The target is fructose-bisphosphate aldolase from Pseudomonas.

Target sequence: MNTQNRYIPLSTNFTTIPVLVIDTNASLDDLQTSAYQRLQAASDLLETMTCVSLVTTCDKDFTHVTNAAYLLVREGCDLLQLVQQRTMALSRQVAQ

Starting binder sequence: SSEVAAEFRARFARAVETGDREAALEVLRELREFLIEQYSRRLRIIARILSKLAENVGSPESRDQLRRIERFLREAAENL

Backbone model:
């Protein structure tokens, strides 16, 4: 295995040098679980905003919450892409 | 759910143990279809929540941000 490809940067670094990476040695189950956790957290956070947004009038607070949800969504989607790539690679191995 | 995942694992292990390549490929195809359906549904649920929030926001800047995120999610769901 090429160790240079073990770590794939998350799309949410927004820095000159990526700090946050996905460890591609993680199991398919762990990758799927991590993706689910991020997407569920984002969904729950945004659903809460629909329940409390009537109390707050500050656009800045609203933006802070939606920015946090956006990071979770981007990370979840990065993980889902890797899950799909892993299942496709496994299918190719079985087909050989 | 964890029960569904266990069923896929058991079916795949059985196909590999018996050397049934066609069965193994079928399990993987079904798993991919199941994952695509579950992921697409979750992304669309989040997109729907964002759409609801965008209807209630007065600031054009906040609405534009929510619409960009919503579009990102719908495109991600289409590209699974």
């Amino acid at each position: 295995m090429n160790t240079q490809n073990r770590y794939i940067p998350l799309s949410t670094n927004f820095t000159t040098i990526p700090v946050l990476v996905i460890d591609t040695n993680a199991s398919l189950d762990d990758l799927q679980t991590s993706a689910y956790q991020r997407l569920q957290a984002a969904s729950d956070l945004l659903e809460t905003m629909t329940c409390v947004s009537l109390v707050t009038t500050c656009d800045k607070d609203f933006t802070h919450v939606t920015n946090a949800a956006y990071l979770l969504v981007r990370e979840g989607c990065d993980l889902l892409q890797l899950v799909q790539q892993r299942t496709m690679a496994l299918s190719r191995q079985v087909a050989q | 759910s964890s029960e569904v995942a266990a069923e896929f694992r058991a079916r795949f292990a059985r196909a590999v143990e018996t050397g049934d390549r066609e069965a193994a490929l079928e399990v993987l195809r079904e798993l991919r279809e199941f994952l695509i359906e579950q992921y697409s549904r979750r992304l669309r649920i989040i997109a729907r929540i964002l759409s609801k929030l965008a209807e209630n926001v007065g600031s054009p800047e906040s609405r534009d941000q929510l619409r960009r995120i919503e579009r990102f999610l719908r495109e991600a769901a289409e590209n699974l």

Every structure and binding outcome here is a computed prediction, and none has been measured.

## Design 1: positions 32, 36 and 73

The binder mutant with isoleucine in place of Arg32, glutamine in place of Ile36 and isoleucine in place of Leu73 should bind less avidly than the parent sequence, here the starting binder. Arg32, on helix 2, packs against the target's Thr87 and hydrogen-bonds to its Ser91. Isoleucine keeps Thr87 and adds Met88 but cannot form that bond, a possible cost. The other two positions keep their contacts.

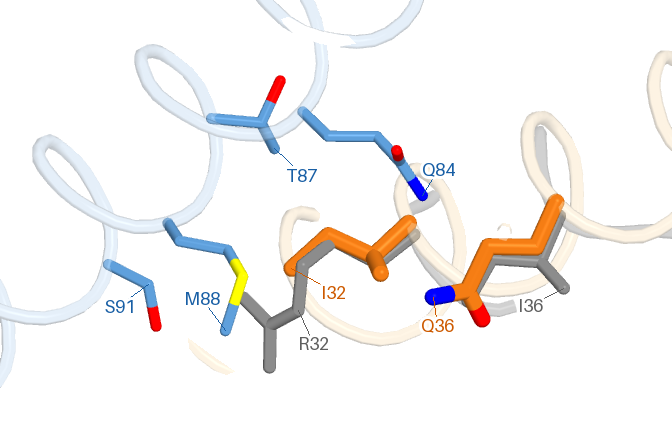
Isoleucine replaces Arg32 and glutamine Ile36 near target Gln84, Thr87, Met88 and Ser91, with old side chains gray, new ones orange and target residues blue. Here and below, any dashes link polar atoms that lie close in one sampled model; a bond that most other predictions lack is treated as absent in the text.

## Design 2: positions 6 and 31

The variant with arginine in place of Ala6 and tyrosine in place of Leu31 is predicted to bind better. Position 6, on helix 1, makes no lasting contact either way. Leu31 makes none either, but tyrosine reaches from helix 2 to the target's Leu28 and Thr87. The ring's added packing is the likelier explanation, though neither substitution is tested alone. Both enter the parent sequence.

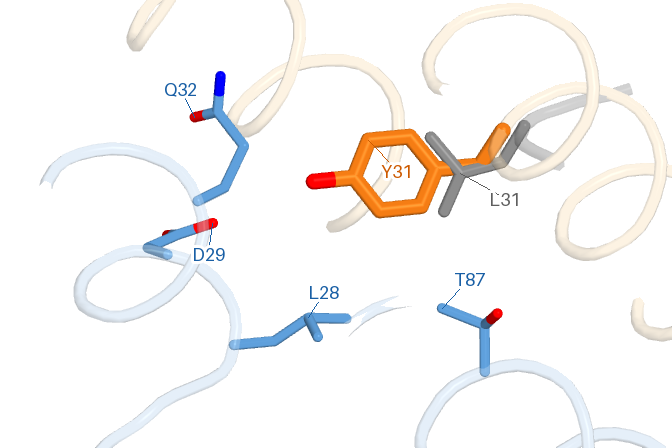
Tyrosine replaces Leu31 near target Leu28, Asp29, Gln32 and Thr87.

## Design 3: positions 36 and 65

For predicted binding, asparagine in place of Ile36 with arginine in place of Gln65 is inconsequential. Position 36 only grazes the target's Gln84 with either side chain. On helix 3, Gln65 hydrogen-bonds to target Asn67, whereas arginine merely brushes it and its neighbours. That bond appears dispensable, and the parent sequence stays.

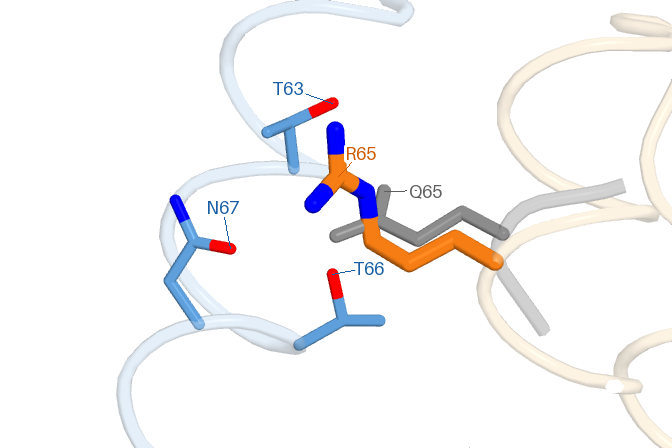
Arginine replaces Gln65 near target Thr63, Thr66 and Asn67.

## Design 4: positions 21, 35 and 39

The mutant with tryptophan in place of Arg21, glutamine in place of Leu35 and phenylalanine in place of Tyr39 should bind far less avidly than the parent sequence. Arg21 lies against the target's Val94 and Ala95 and bonds to the Val94 backbone; tryptophan scarcely reaches Val94. Phenylalanine preserves packing on target Tyr36, Leu39 and Leu80 but, lacking the hydroxyl, loses Gln32. Position 35 stays in light contact. With two sites on helix 2 disturbed, neither can take the blame alone.

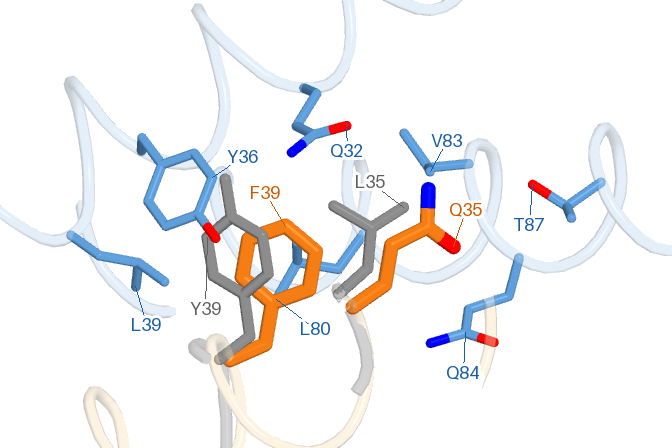
Phenylalanine replaces Tyr39 and glutamine Leu35 near target Gln32, Tyr36, Leu39, Leu80 and Val83.

## Design 5: positions 21 and 32

The variant with leucine in place of Arg21 and asparagine in place of Arg32 is predicted to bind far worse. In the parent sequence these arginines hydrogen-bond to the target's Val94 backbone and Ser91, respectively. Their shorter replacements may lack the reach, but the model cannot place this binder reliably, so the new contacts are unknown.

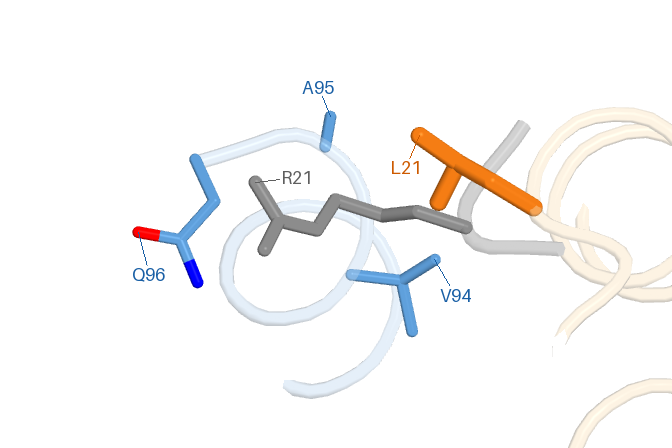
Leucine replaces Arg21 near target Val94, Ala95 and Gln96.

## Design 6: positions 39 and 59

Valine in place of Tyr39 with histidine in place of Ser59 is expected to harm binding. Of the tyrosine's target partners, Gln32, Tyr36, Leu39 and Leu80, the small valine retains only Leu80. In the loop between binder helices 2 and 3, histidine gives up the serine's hydrogen bond to target Asp59. Either loss could contribute, though more contact disappears at position 39.

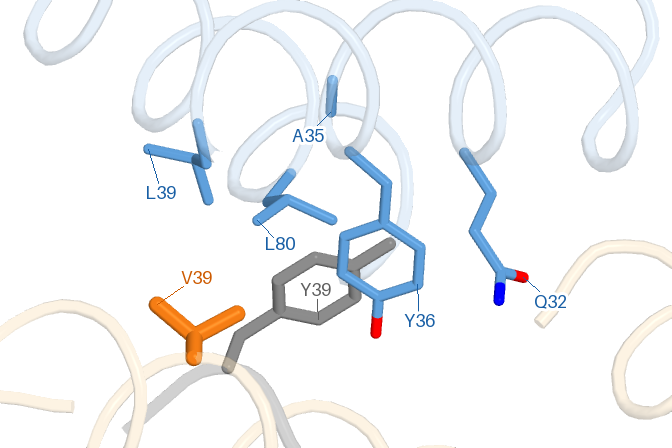
Valine replaces Tyr39 near target Gln32, Tyr36, Leu39 and Leu80.

## Design 7: positions 49 and 65

The mutant with phenylalanine in place of Ile49 and arginine in place of Gln65 should bind much as the parent sequence does. Phenylalanine extends helix 2's contact from target Leu46 to Glu47 and Thr50, and this time the arginine hydrogen-bonds to target Thr66 and Asn67. The extra contacts bring no evident gain, so neither substitution is kept.

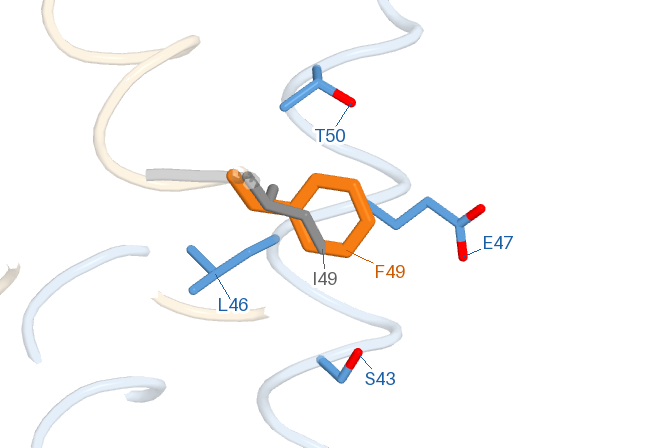
Phenylalanine replaces Ile49 near target Leu46, Glu47 and Thr50.

## Design 8: positions 39 and 76

The variant with isoleucine in place of Tyr39 and leucine in place of Ala76 is predicted to bind worse. Leucine, on helix 3, firms up a marginal contact with target Cys77. Isoleucine, like valine before it, holds only target Leu80, which suggests that hydrophobicity cannot make up for the span of the ring.

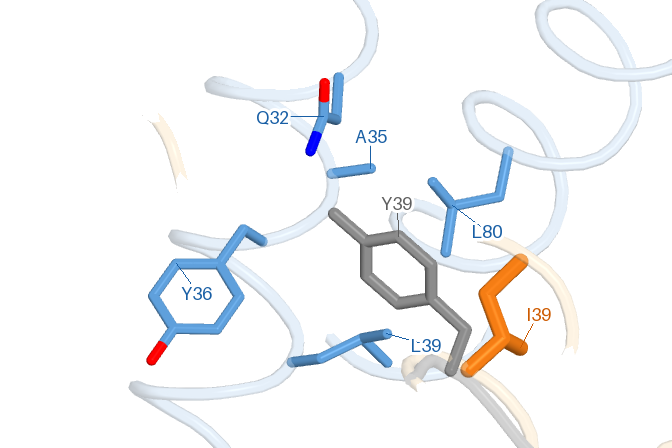
Isoleucine replaces Tyr39 near target Gln32, Tyr36, Leu39 and Leu80.

## Design 9: positions 39 and 73

For predicted binding, glutamine in place of Tyr39 with tyrosine in place of Leu73 is very harmful. Glutamine could form hydrogen bonds, yet it too keeps only target Leu80. Tyr73 adds target Tyr70 to its Val73 contact, while the binder's Ile69 loses Tyr70 and its Gln65 loses Asn67. The bulkier residue may unsettle helix 3, compounding the loss at position 39.

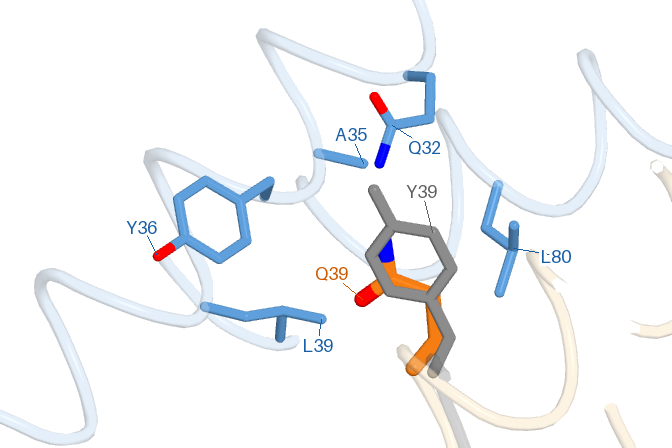
Glutamine replaces Tyr39 near target Gln32, Tyr36, Leu39 and Leu80.

## Design 10: positions 39, 42 and 53

The mutant with leucine in place of Tyr39, threonine in place of Arg42 and tryptophan in place of Leu53 should bind far less avidly than the parent sequence. Leucine packs on target Leu39, Cys77 and Leu80 but abandons Gln32 and Tyr36, and threonine drops the arginine's bond to target Gln40. Tryptophan keeps target Leu46, Met49 and Thr50, adding Phe62, Val65 and a bond to Thr50. However, the binder's Ile46 and Leu50 lose some of their packing, so its bulk may displace helix 2.

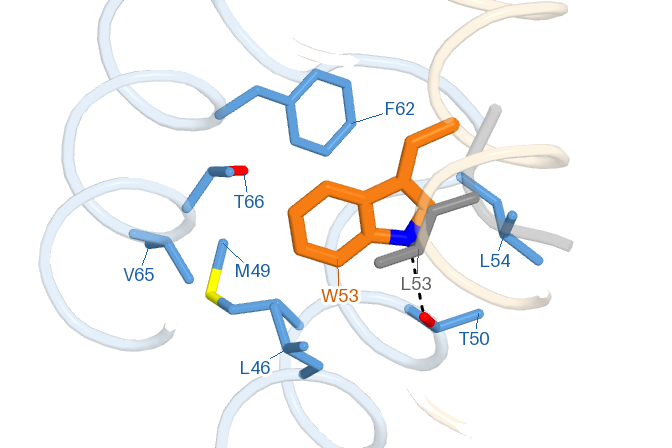
Tryptophan replaces Leu53 near target Leu46, Met49, Thr50, Phe62 and Val65.

## Design 11: positions 42 and 45

The variant with glutamate in place of Arg42 and valine in place of Ile45 is predicted to bind about as well. Glutamate reverses the charge, loses the bond to target Gln40 and only skims target Leu39. Valine loses a faint contact with target Ser43. Both positions look tolerant, making Arg42 an unlikely cause of the previous drop. The parent sequence is unchanged.

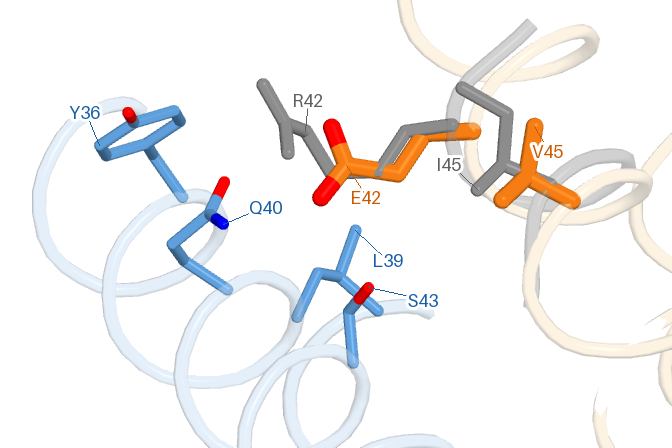
Glutamate replaces Arg42 and valine Ile45 near target Leu39, Gln40 and Ser43.

## Design 12: positions 53 and 69

Isoleucine in place of Leu53 with tyrosine in place of Ile69 is expected to benefit binding. Near the end of helix 2, isoleucine keeps target Thr50 and trades Leu46 and Met49 for Thr66. On helix 3, tyrosine retains the packing on target Tyr70 and takes over the hydrogen bond to Asn67 from the binder's Gln65. A polar-tipped ring plausibly suits this mixed surface, and the binder's loop gains a backbone bond to target Asp59. The credit cannot be divided, and both substitutions are carried forward.

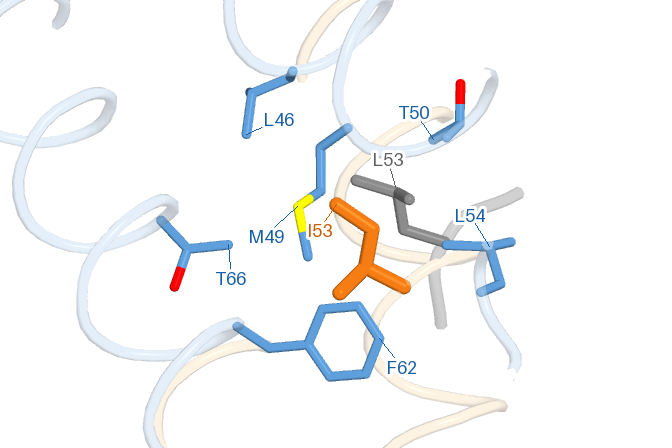
Isoleucine replaces Leu53 near target Leu46, Met49, Thr50 and Thr66.

## Design 13: positions 9 and 72

The mutant with serine in place of Arg9 and valine in place of Phe72 should bind about as avidly as the parent sequence. Serine removes helix 1's salt bridge to target Asp29, while valine meets target Tyr70 and Arg74 just as phenylalanine does. Neither the bridge nor the ring seems essential, but the parent sequence stands.

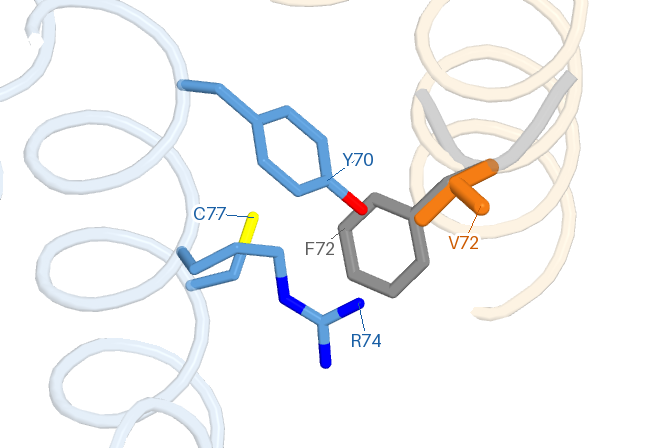
Valine replaces Phe72 near target Tyr70, Arg74 and Cys77.

## Design 14: positions 31 and 49

The variant with arginine in place of Tyr31 and valine in place of Ile49 is predicted to bind worse. Arginine leaves target Thr87 for packing on Leu28, a salt bridge to Asp29 and a hydrogen bond to Gln32, while the binder's Tyr39 loses its own bond to Gln32. Valine still meets target Leu46. The polar gains may not repay the loss of the ring, although the smaller valine could also contribute.

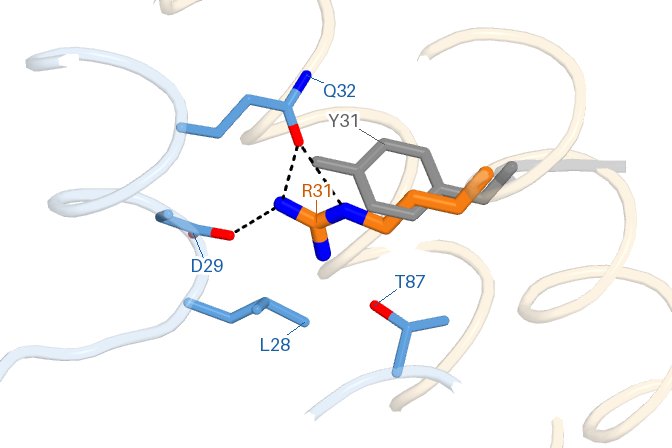
Arginine replaces Tyr31 near target Leu28, Asp29, Gln32 and Thr87.

## Design 15: positions 39, 42 and 46

For predicted binding, tryptophan in place of Tyr39 with methionine in place of both Arg42 and Ile46 makes little difference. Hydrogen bonds to target Gln32 and Gln40 disappear, but tryptophan covers target Ala35, Leu39, Gly76 and Leu80. Met42 packs on target Leu39 and Gln40, and Met46 adds target Leu39, Ala42 and Leu46 to the isoleucine's contacts. Broad packing can apparently stand in for the tyrosine's bond, perhaps with the methionines' help. None of the three is retained.

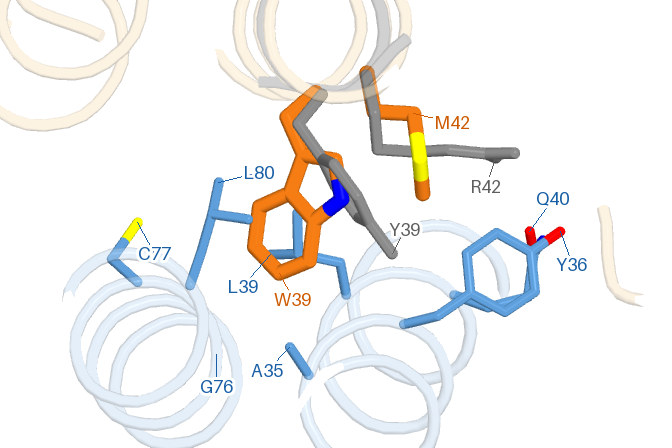
Tryptophan replaces Tyr39 and methionine Arg42 near target Ala35, Leu39, Gln40, Gly76 and Leu80.

## Design 16: positions 5, 25 and 49

The mutant with threonine in place of Ala5, glutamine in place of Leu25 and leucine in place of Ile49 should bind more avidly than the parent sequence. Where alanine hardly reaches the target, threonine packs on its Leu28 and Asp29 and hydrogen-bonds to Gln32. Gln25, early in helix 2, loses target Ala95 but keeps Val94 and bonds to both the side chain and backbone of Ser91. Leu49 spreads from target Leu46 to Ser43 and Glu47. Each may help, together outweighing the loss of binder Arg21's backbone bond, and all three join the parent sequence.

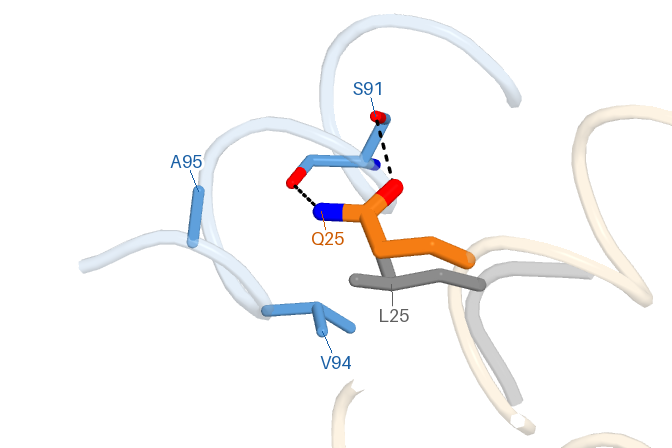
Glutamine replaces Leu25 near target Ser91, Val94 and Ala95.

## Design 17: positions 32, 66 and 78

The variant with valine in place of Arg32, isoleucine in place of Leu66 and alanine in place of Glu78 is predicted to bind far worse. Arg32 now packs on target Thr87 and Met88, and valine keeps only Thr87. On helix 3, position 66 still meets target Thr66 and position 78 remains out of contact. The binder's Thr5 also loses its hold on the target, suggesting a wider shift that these local changes do not readily explain.

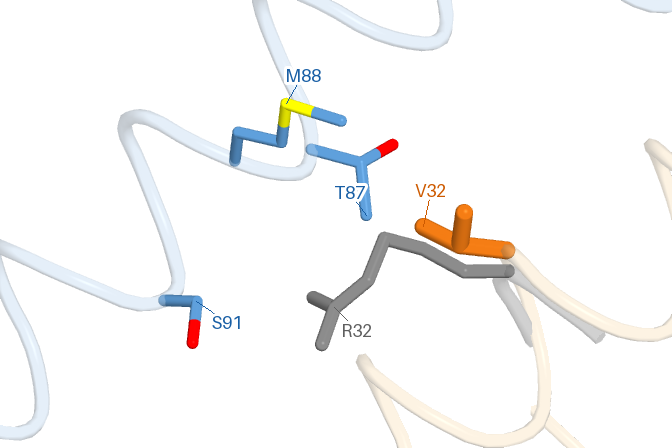
Valine replaces Arg32 near target Thr87, Met88 and Ser91.

## What the predictions favor

Design 16 is the best overall, with a confidently modelled interface and much better predicted binding than the start. It carries Thr5, Arg6, Gln25, Tyr31, Leu49, Ile53 and Tyr69.

Final binder sequence: SSEVTREFRARFARAVETGDREAAQEVLREYREFLIEQYSRRLRIIARLLSKIAENVGSPESRDQLRRYERFLREAAENL

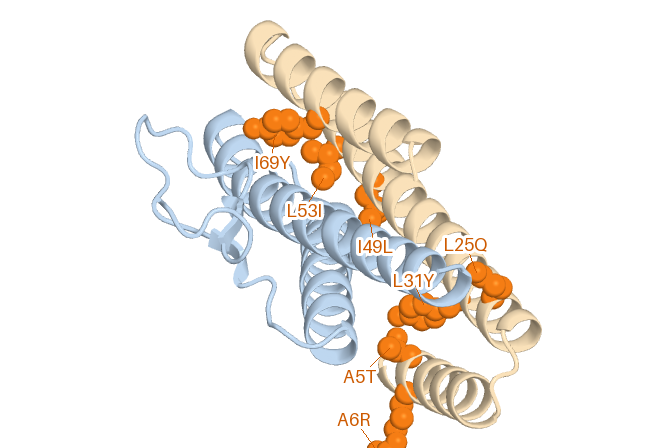
The final complex has the target in pale blue, the binder in pale orange and side chains that differ from the start as orange spheres.

The predictions favor a binder whose helix 2 carries most of the interface. Position 39 wants a large aromatic against target Leu39 and Leu80, either tyrosine or, alongside two methionines, tryptophan. Positions 46, 49, 50 and 53 suit medium-sized hydrophobic side chains along the target surface around Leu46, Thr50, Thr66 and Val73. Around this core, the favored side chains both pack and offer a polar group: Thr5 at target Gln32, Gln25 at Ser91, Tyr31 at Thr87 and Tyr69 at Asn67 and Tyr70. Binder positions 9, 36, 42, 45, 65 and 72 appear more forgiving.

The predictions argue against shrinking binder Tyr39 or replacing Arg21 or Arg32, and for caution with bulky rings at 53 and 73, though each of these substitutions comes with others. Extra contacts or a new salt bridge do not by themselves ensure better predicted binding.